Interviewer: The target is the CheW domain protein from Desulfurispirillum indicum: MSQQEHVAVKGSDVEIIEFQLFHRTSGGGRNPVHYGIDVSHVREIIKVPETTQYPNSHPSVLGIFNLREHIIPLVDLASWLRAETNAPLSEKRVIVTQFGEHFHGFLVDSVNRIYQIENTKMESCRDFQQHNERDCVQSVVRMDGRLILMLDFRAIIGSIESGLEVHEPAALGA

The starting nanobody, numbered sequentially like the target, is: QVQLVESGGGLVQPGRSLRLSCAASGYNFSLASMAWYRQAPGKQRELVASIYLSRRKNYADSVKGRFTISRDNGKNTVYLQMNSLKPEDTAVYYCNVNDDDYWGQGTQVTVSS

This is the structural model for those sequences.
């Protein structure tokens, strides 16, 4: 068996990372929206790196950066979601994802912590979706009086690589 | 304040094995990616192995198949199992958290007949 182990103890549990975007309100304040990603897709979480601008990249790509011999695009997740957000740069983090040999960095406003949750507590969004085939929210987790929106990062990456915008940000509560 | 304490080094003959340990404190270990680096005399420090949040592992080509990195989050410890040691593995080995600027004293590994 490989040296890699599943995050969940019995295969029924999933480890997720909760992160936030602080959506700007009309009154100048900010509204936290809680998002999640399965730990199995996360390589590491880093401070915001300096980037090199790259011509003709997707509008949500802020540039590229080097991490451990890999050249990685930095994606502004808020921009992709078409949301205006309000967080100081010092609080922001980059979630580095890996799907096979594909690496992407996602700029987020904060990272909270890892939670182990039972897979049965991930509620499908099918009943809330109105035929939006490119909806990036794949499931919702109820946690301590809040909802965590589990994003489909593979779909987001696919949209960025194809040059298509996946959907209107309004589907994610902007 | 982050503290990293490496241990398990020593003098061994070629072909033998060693297991290095790195105990971390003052850090949220569960959110950390961990790595082992080494620095041989007169050379630059180089990445040997890393273990990410996803539990995925990466190895330098020179150690693939011989070294295994692992972690125990309950003990806040990362390990490097080094098998089939060669003289060119002689170096001071350091652990590192999230590629930060914090470095311990390291542990010396010497492989000599």
């Amino acid at each position: 068996m490989s040296q890699q182990e599943h995050v969940a103890v019995k295969g029924s549990d999933v480890e997720i990372i909760e992160f936030q975007l602080f959506h700007r309100t009309s009154g100048g304040g900010r509204n936290p929206v809680h998002y999640g990603i399965d730990v199995s897709h996360v390589r590491e979480i880093i401070k915001v790196p300096e980037t090199t601008q790259y011509p003709n990249s997707h509008p949500s790509v802020l540039g590229i950066f080097n991490l451990r011999e890999h050249i990685i695009p930095l994606v502004d997740l808020a921009s992709w979601l078409r949301a205006e957000t309000n967080a100081p740069l010092s609080e922001k983090r980059v979630i580095v994802t890996q799907f096979g040999e594909h690496f992407h960095g996602f700029l987020v406003d904060s990272v909270n912590r890892i939670y182990q949750i039972e897979n049965t507590k991930m509620e499908s969004c099918r009943d809330f979706q109105q035929h939006n085939e490119r909806d990036c929210v794949q499931s919702v987790v109820r946690m301590d009086g809040r909802l965590i929106l589990m994003l489909d990062f593979r779909a987001i990456i696919g949209s960025i690589e194809s040059g298509l915008e996946v959907h209107e940000p309004a589907a994610l509560g902007a | 304040q982050v503290q990293l304490v490496e241990s398990g080094g020593g003098l061994v003959q070629p072909g033998r094995s060693l297991r290095l340990s790195c105990a971390a404190s003052g850090y949220n270990f569960s959110l950390a990616s961990m790595a082992w680096y080494r620095q041989a005399p007169g050379k630059q420090r180089e990445l040997v192995a890393s273990i990410y949040l996803s539990r995925r592992k990466n190895y330098a080509d020179s150690v693939k198949g011989r070294f295994t990195i692992s972690r125990d989050n309950g003990k806040n410890t990362v390990y490097l199992q080094m098998n089939s040691l060669k003289p060119e593995d002689t170096a001071v080995y350091y652990c590192n958290v999230n590629d930060d600027d914090y470095w311990g004293q390291g542990t010396q590994v010497t492989v000599s007949s």

Designer: All structures here are predicted, and every binding outcome is computed from them rather than measured.

Interviewer: Take K57S in the binder's CDR2, where lysine grazes target Q3 and Q4. True or false: the variant and the starting design are predicted to bind about equally?

Designer: True, though the variant has no reliable pose, so its contacts are uncertain. The starting sequence remains the working design.

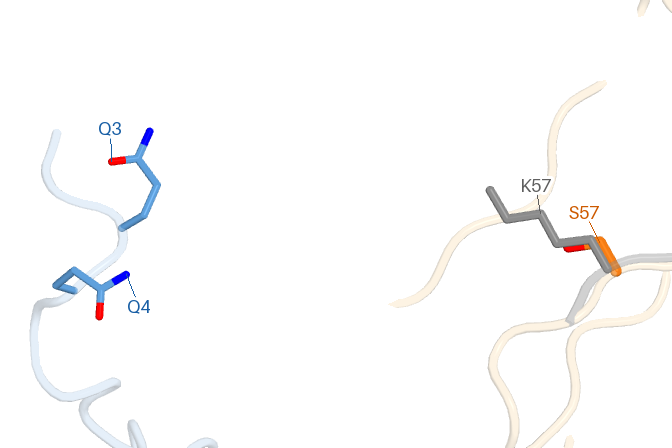
K57S near target Q3 and Q4, with the old side chain gray, the new one orange and target residues blue. Each close-up shows one of several predicted models, with close polar atoms joined by dashes; the text goes by what most predictions agree on, which may be fewer bonds.

Interviewer: Next come S33K in CDR1, and Y52T and R56I in CDR2. S33 hydrogen-bonds to target R43's backbone, Y52 packs against and bonds to R43, and R56 rests on target Q98, bonding to its backbone. Does predicted recognition improve?

Designer: No, it worsens, and the pose is uncertain. Three hydrogen-bonding residues change together, so none can be singled out. We keep none.

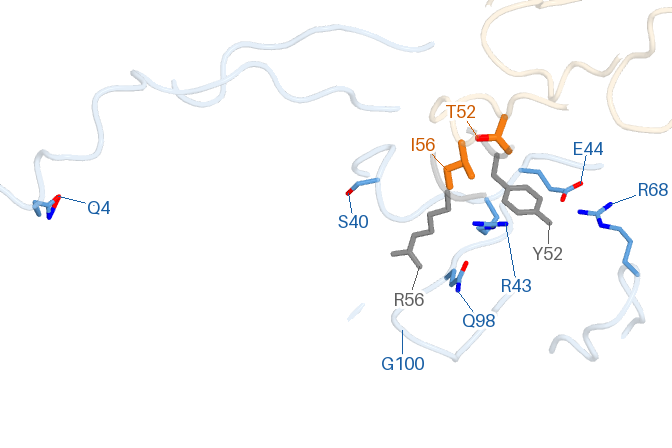
R56I and Y52T with target residues including R43 and Q98.

Interviewer: Binder S54, in CDR2, sits against target S40 and makes a backbone-to-backbone hydrogen bond with V42. How does S54N change predicted affinity?

Designer: It rises sharply, and N54 joins the working design. Asparagine keeps those contacts, packs against V42 and hydrogen-bonds to target Q98, probably because its amide reaches farther than serine's hydroxyl. The pose also shifts: binder L31 meets target R113, while S33 loses its bond to R43.

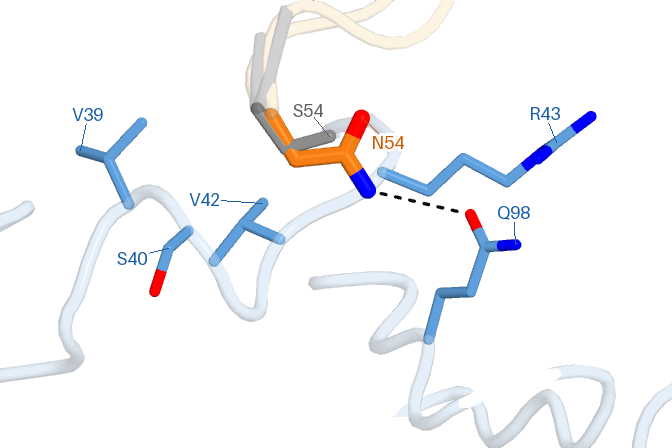
S54N with target S40, V42 and Q98.

Interviewer: Binder Y52 now lies against target R43, E44 and R68, still bonding to R43. Does predicted binding go down with Y52I?

Designer: Yes, a long way, with no dependable pose. Isoleucine lacks the broad ring and the hydroxyl, both plausibly useful among these long, charged side chains. Tyrosine stays.

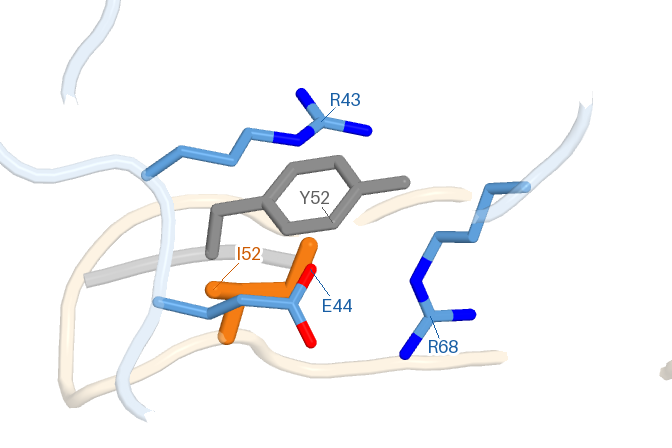
Y52I with target R43, E44 and R68.

Interviewer: In CDR3, binder N98 only brushes target E44, I45, I46 and R68. Is the modelled complex favored or disfavored by N98I?

Designer: Neither, so we keep asparagine. Isoleucine just skims E44 and R68. Binder S30 gains packing on target I114 and S33 regains its R43 bond, but binder D99 sits near the like-charged E44, perhaps offsetting those gains.

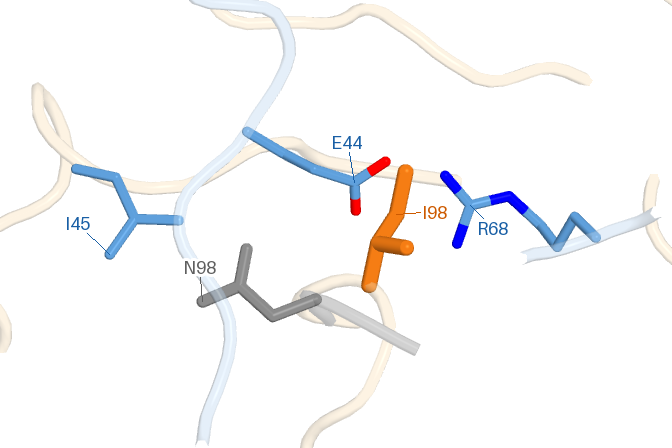
N98I with target E44, I45 and R68.

Interviewer: Consider L53W, N54Y and Y102Q. In CDR2, L53 packs against target V42, E44 and I45 and pairs backbones with R43, while N54 contacts S40, V42 and Q98. Y102, in CDR3, has no stable contact. What happens to predicted affinity?

Designer: It drops steeply, no pose is trustworthy, and we discard the variant. Two large rings may crowd the backbone pairing, but the mutations aren't tested separately.

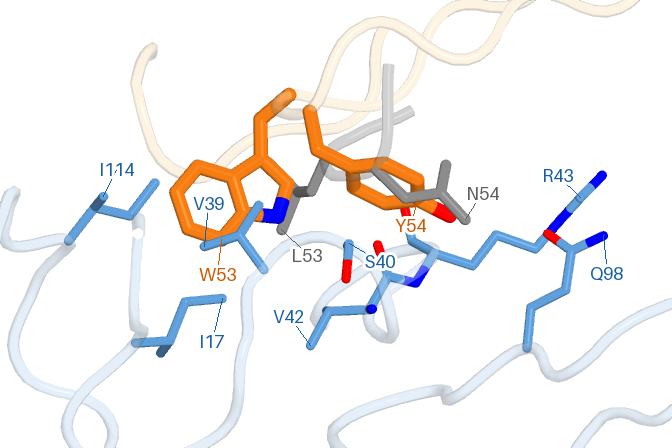
L53W and N54Y laid onto the earlier design's pose, with target V42, R43 and Q98.

Interviewer: Binder N58, in CDR2, makes no lasting target contact. Is it true that the N58D variant and the working design are predicted to bind about equally?

Designer: No, the variant is predicted to bind better, and we adopt it. D58 forms a salt bridge with target R43. The side chain is nearly the same size, so the added negative charge is the likely reason.

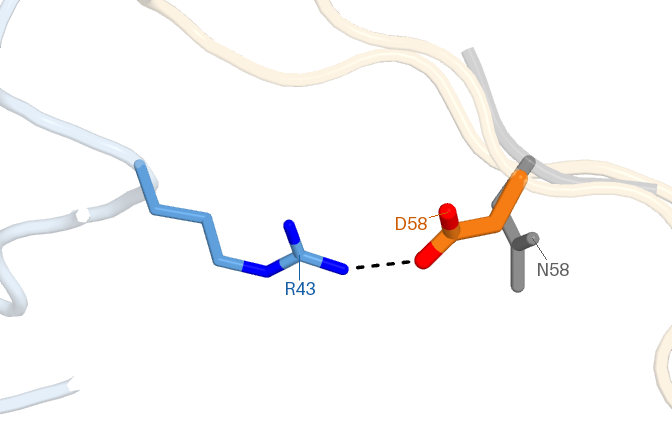
N58D with target R43.

Interviewer: In CDR1, binder L31 packs against target I17, R113 and I114. Does L31N improve modelled recognition?

Designer: No, it worsens. Asparagine only grazes N112, R113 and I114, although binder L53 gains packing on R43. A polar amide probably suits the two isoleucines poorly, so leucine stays.

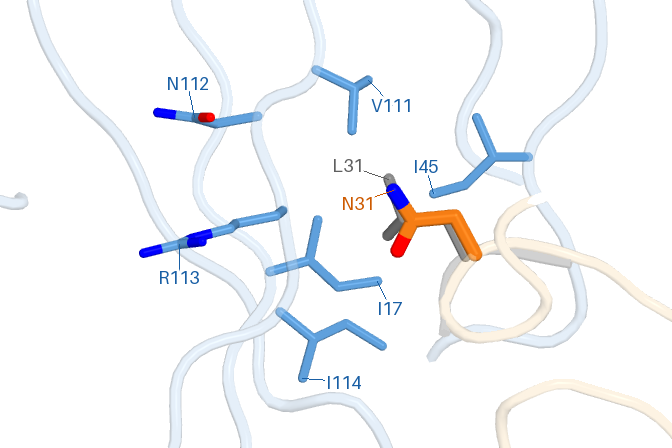
L31N with target I17, N112, R113 and I114.

Interviewer: Describe the predicted effect of N54D, where the binder's asparagine holds target S40 and V42 and bonds to Q98.

Designer: Predicted affinity falls sharply. Aspartate keeps the S40 and V42 contacts but loses the Q98 bond. Binder R56 gains a bond to Q98 and L31 reaches target I45, without rescuing it. The site seems to want a neutral amide, which can donate a hydrogen bond as aspartate cannot. We retain N54.

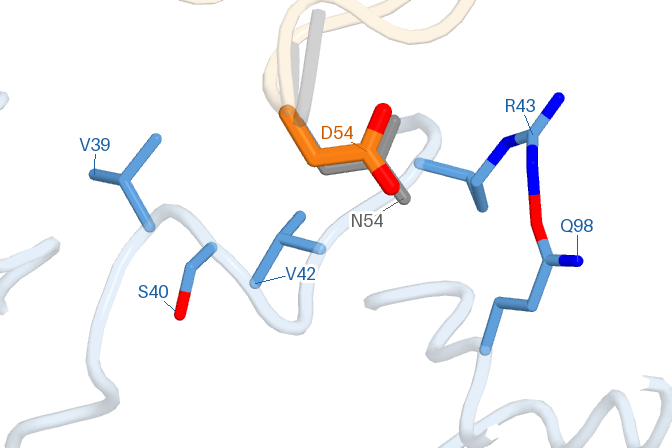
N54D with target S40, V42 and Q98.

Interviewer: Y52Q replaces the binder tyrosine that bonds to target R43 and lies against R43, E44 and R68. Is binding expected to go down?

Designer: Yes, greatly, so tyrosine remains. Glutamine keeps only the packing on R43, though binder L31 picks up I45. Polarity alone apparently cannot replace the ring's shape and reach.

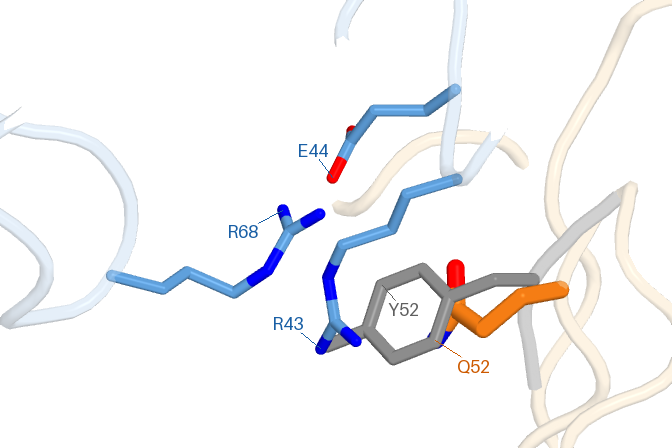
Y52Q with target R43, E44 and R68.

Interviewer: Now combine L31W, L53V and N54Y. Binder L31 covers target I17, R113 and I114; L53 contacts V42, I45 and R43's backbone; N54 holds S40, V42 and Q98. Is the predicted complex favored?

Designer: It is strongly disfavored, without a credible pose, and we drop it. Reshaping three packing residues may spoil the fit, but I can't apportion the loss.

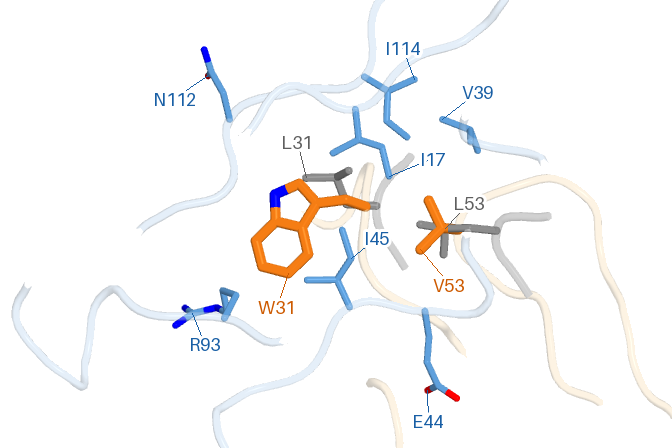
L53V and L31W with target residues including I17, I45 and I114.

Interviewer: What do L53T, R56T and N98Y do to predicted affinity? Binder L53 has those same contacts, R56 rests on target Q98 and bonds to G100's backbone, and N98 brushes I45.

Designer: They lower it, so none is kept. T53 retains V42 and the backbone bond but loses I45, and T56 merely grazes R43. Binder Y98 gains R68 and L31 gains I45, while S33 loses a bond to E44. The shorter CDR2 side chains may give up more than the rest recovers.

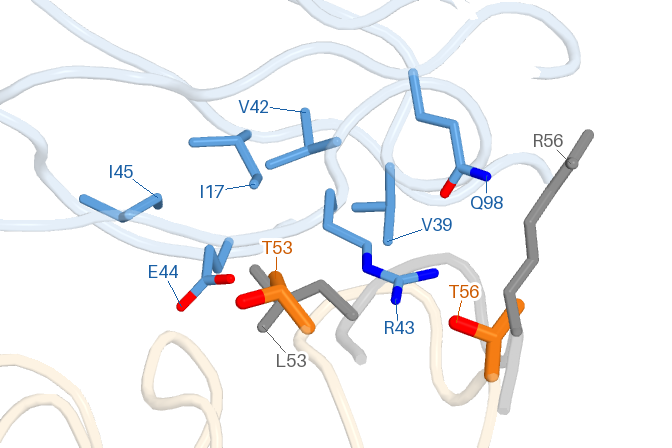
L53T and R56T with target V42, R43, I45 and Q98.

Interviewer: Take S30A, R55G and N98I. Binder S30 in CDR1 skims target I114, R55 in CDR2 forms a salt bridge with E15, and N98 brushes I45. Are the variant and working design predicted to bind about equally?

Designer: No, predicted binding improves, and all three carry forward. A30 still skims I114, G55 loses the bridge, and I98 grazes E44 and R68. Binder S33 switches its bond from E44 to R43's backbone, and L53 gains packing on R43. Glycine might let CDR2 settle, but no mutation earns individual credit, and N98I alone was neutral earlier.

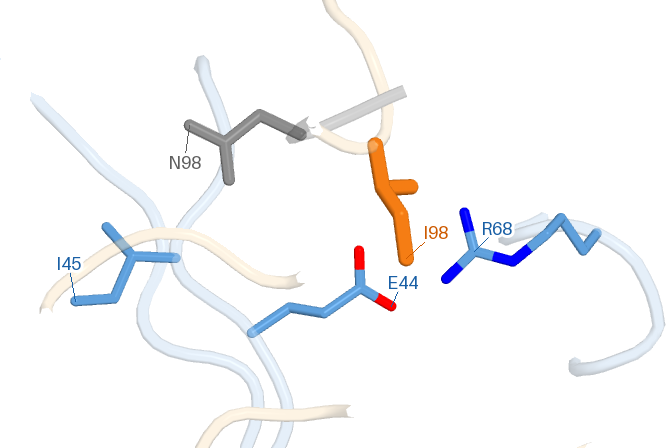
N98I with target E44, I45 and R68.

Interviewer: Binder D101, in CDR3, has no consistent target contact. Does D101N improve predicted recognition?

Designer: No, it worsens, so aspartate stays. Asparagine has no consistent contact either, and the contacts don't explain the loss.

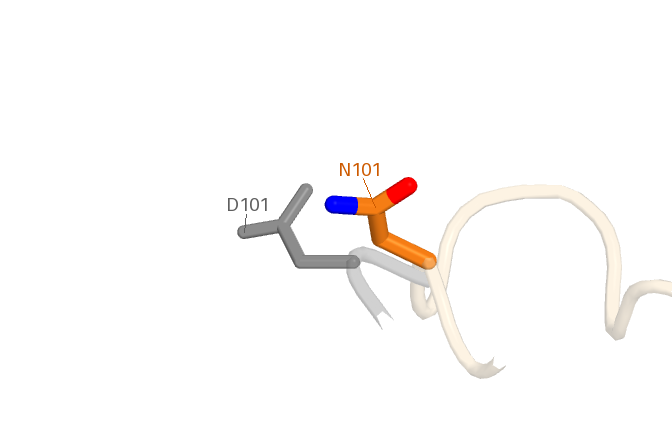
D101N, with no target residue close enough to be drawn.

Interviewer: In CDR1, binder N28 grazes target N112 and R113, A32 has no steady partner, and S33 bonds to R43's backbone. How does predicted affinity respond to N28D, A32E and S33A?

Designer: It rises, and all three enter the working design. Neither acid finds a stable partner, A33 only brushes E44, and binder L53 stops packing on R43. Added negative charge might complement nearby target arginines, but the contacts don't account for the gain.

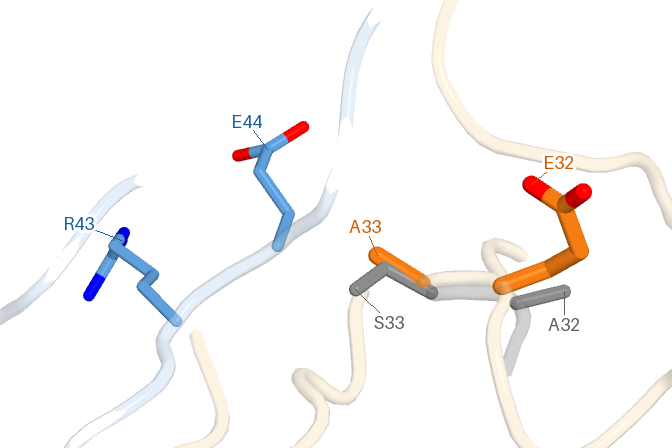
S33A and A32E with target R43 and E44.

Interviewer: Binder Y52 now bonds to target R43 and packs against R43 and E44. Does Y52D bring predicted binding down?

Designer: Yes, severely, leaving no convincing pose. Aspartate could attract R43, but it is short and might repel E44. As with isoleucine and glutamine, losing the tyrosine ring seems costly, so we keep it.

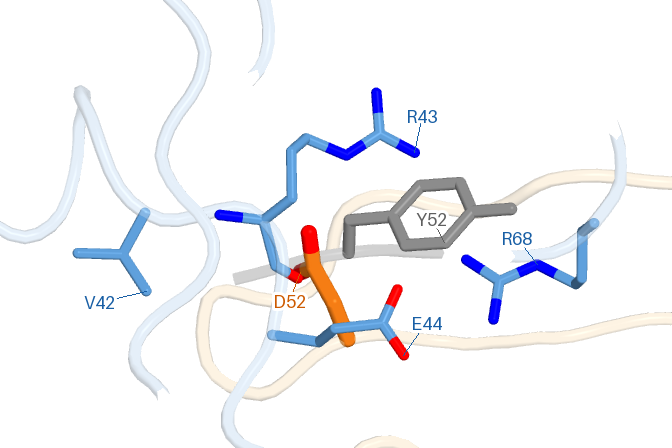
Y52D with target R43, E44 and R68.

Interviewer: Binder I98 now rests against target R68. Does I98M favor or disfavor the modelled complex?

Designer: Neither. Methionine packs on R68 too, suggesting that either nonpolar side chain serves. Isoleucine stays.

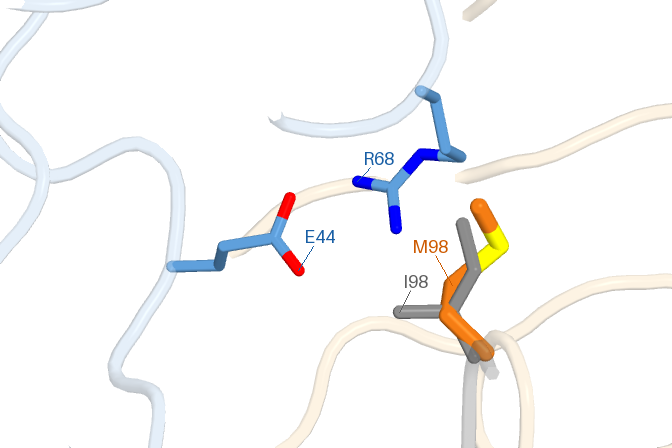
I98M with target E44 and R68.

Interviewer: In CDR3, binder D99 packs against target R68 and forms a salt bridge with it. What does D99F do to predicted affinity?

Designer: It lowers it greatly, and we keep D99. Phenylalanine packs against L67 and R68, but that apparently cannot replace the charge pairing.

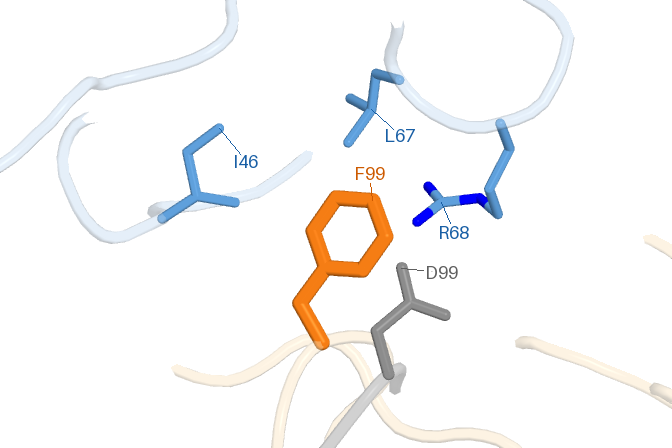
D99F with target L67 and R68.

Interviewer: Which design comes out best?

Designer: The one carrying N28D, S30A, A32E, S33A, S54N, R55G, N58D and N98I. It has a confidently modelled interface and is predicted to bind far better than the start: QVQLVESGGGLVQPGRSLRLSCAASGYDFALEAMAWYRQAPGKQRELVASIYLNGRKDYADSVKGRFTISRDNGKNTVYLQMNSLKPEDTAVYYCNVIDDDYWGQGTQVTVSS

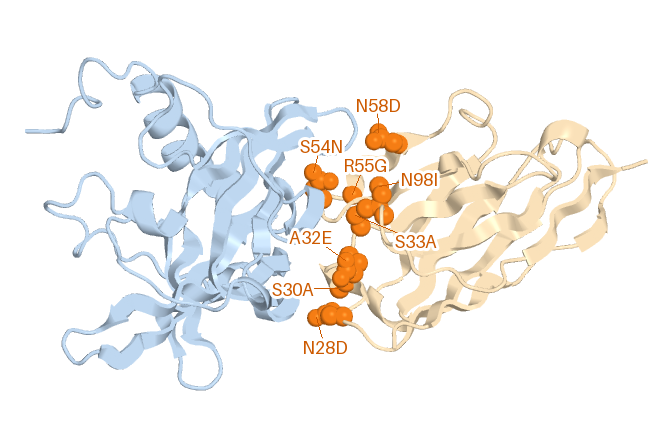
The final complex, with the target pale blue, the binder pale orange and side chains that differ from the start as orange spheres.

Interviewer: What does this target want from a binder?

Designer: The predictions favor a CDR2 whose L53 and N54 pair backbones with target R43 and V42. Leucine at 53 packs against V42, E44 and I45, and a neutral amide at 54 reaches Q98. They favor tyrosine at 52 against R43 and E44, and acids at 58 and 99 facing target R43 and R68. Binder L31 supplies nonpolar packing on I17 and I114, R56 rests on Q98 and bridges to target E101, and position 98 accepts isoleucine or methionine against R68.

They argue against replacing Y52, putting a polar amide at 31 or an acid at 54, and neutralizing D99 or D101. Bulky rings at 53 and 54 also look unfavorable, though that evidence comes only from combined mutations.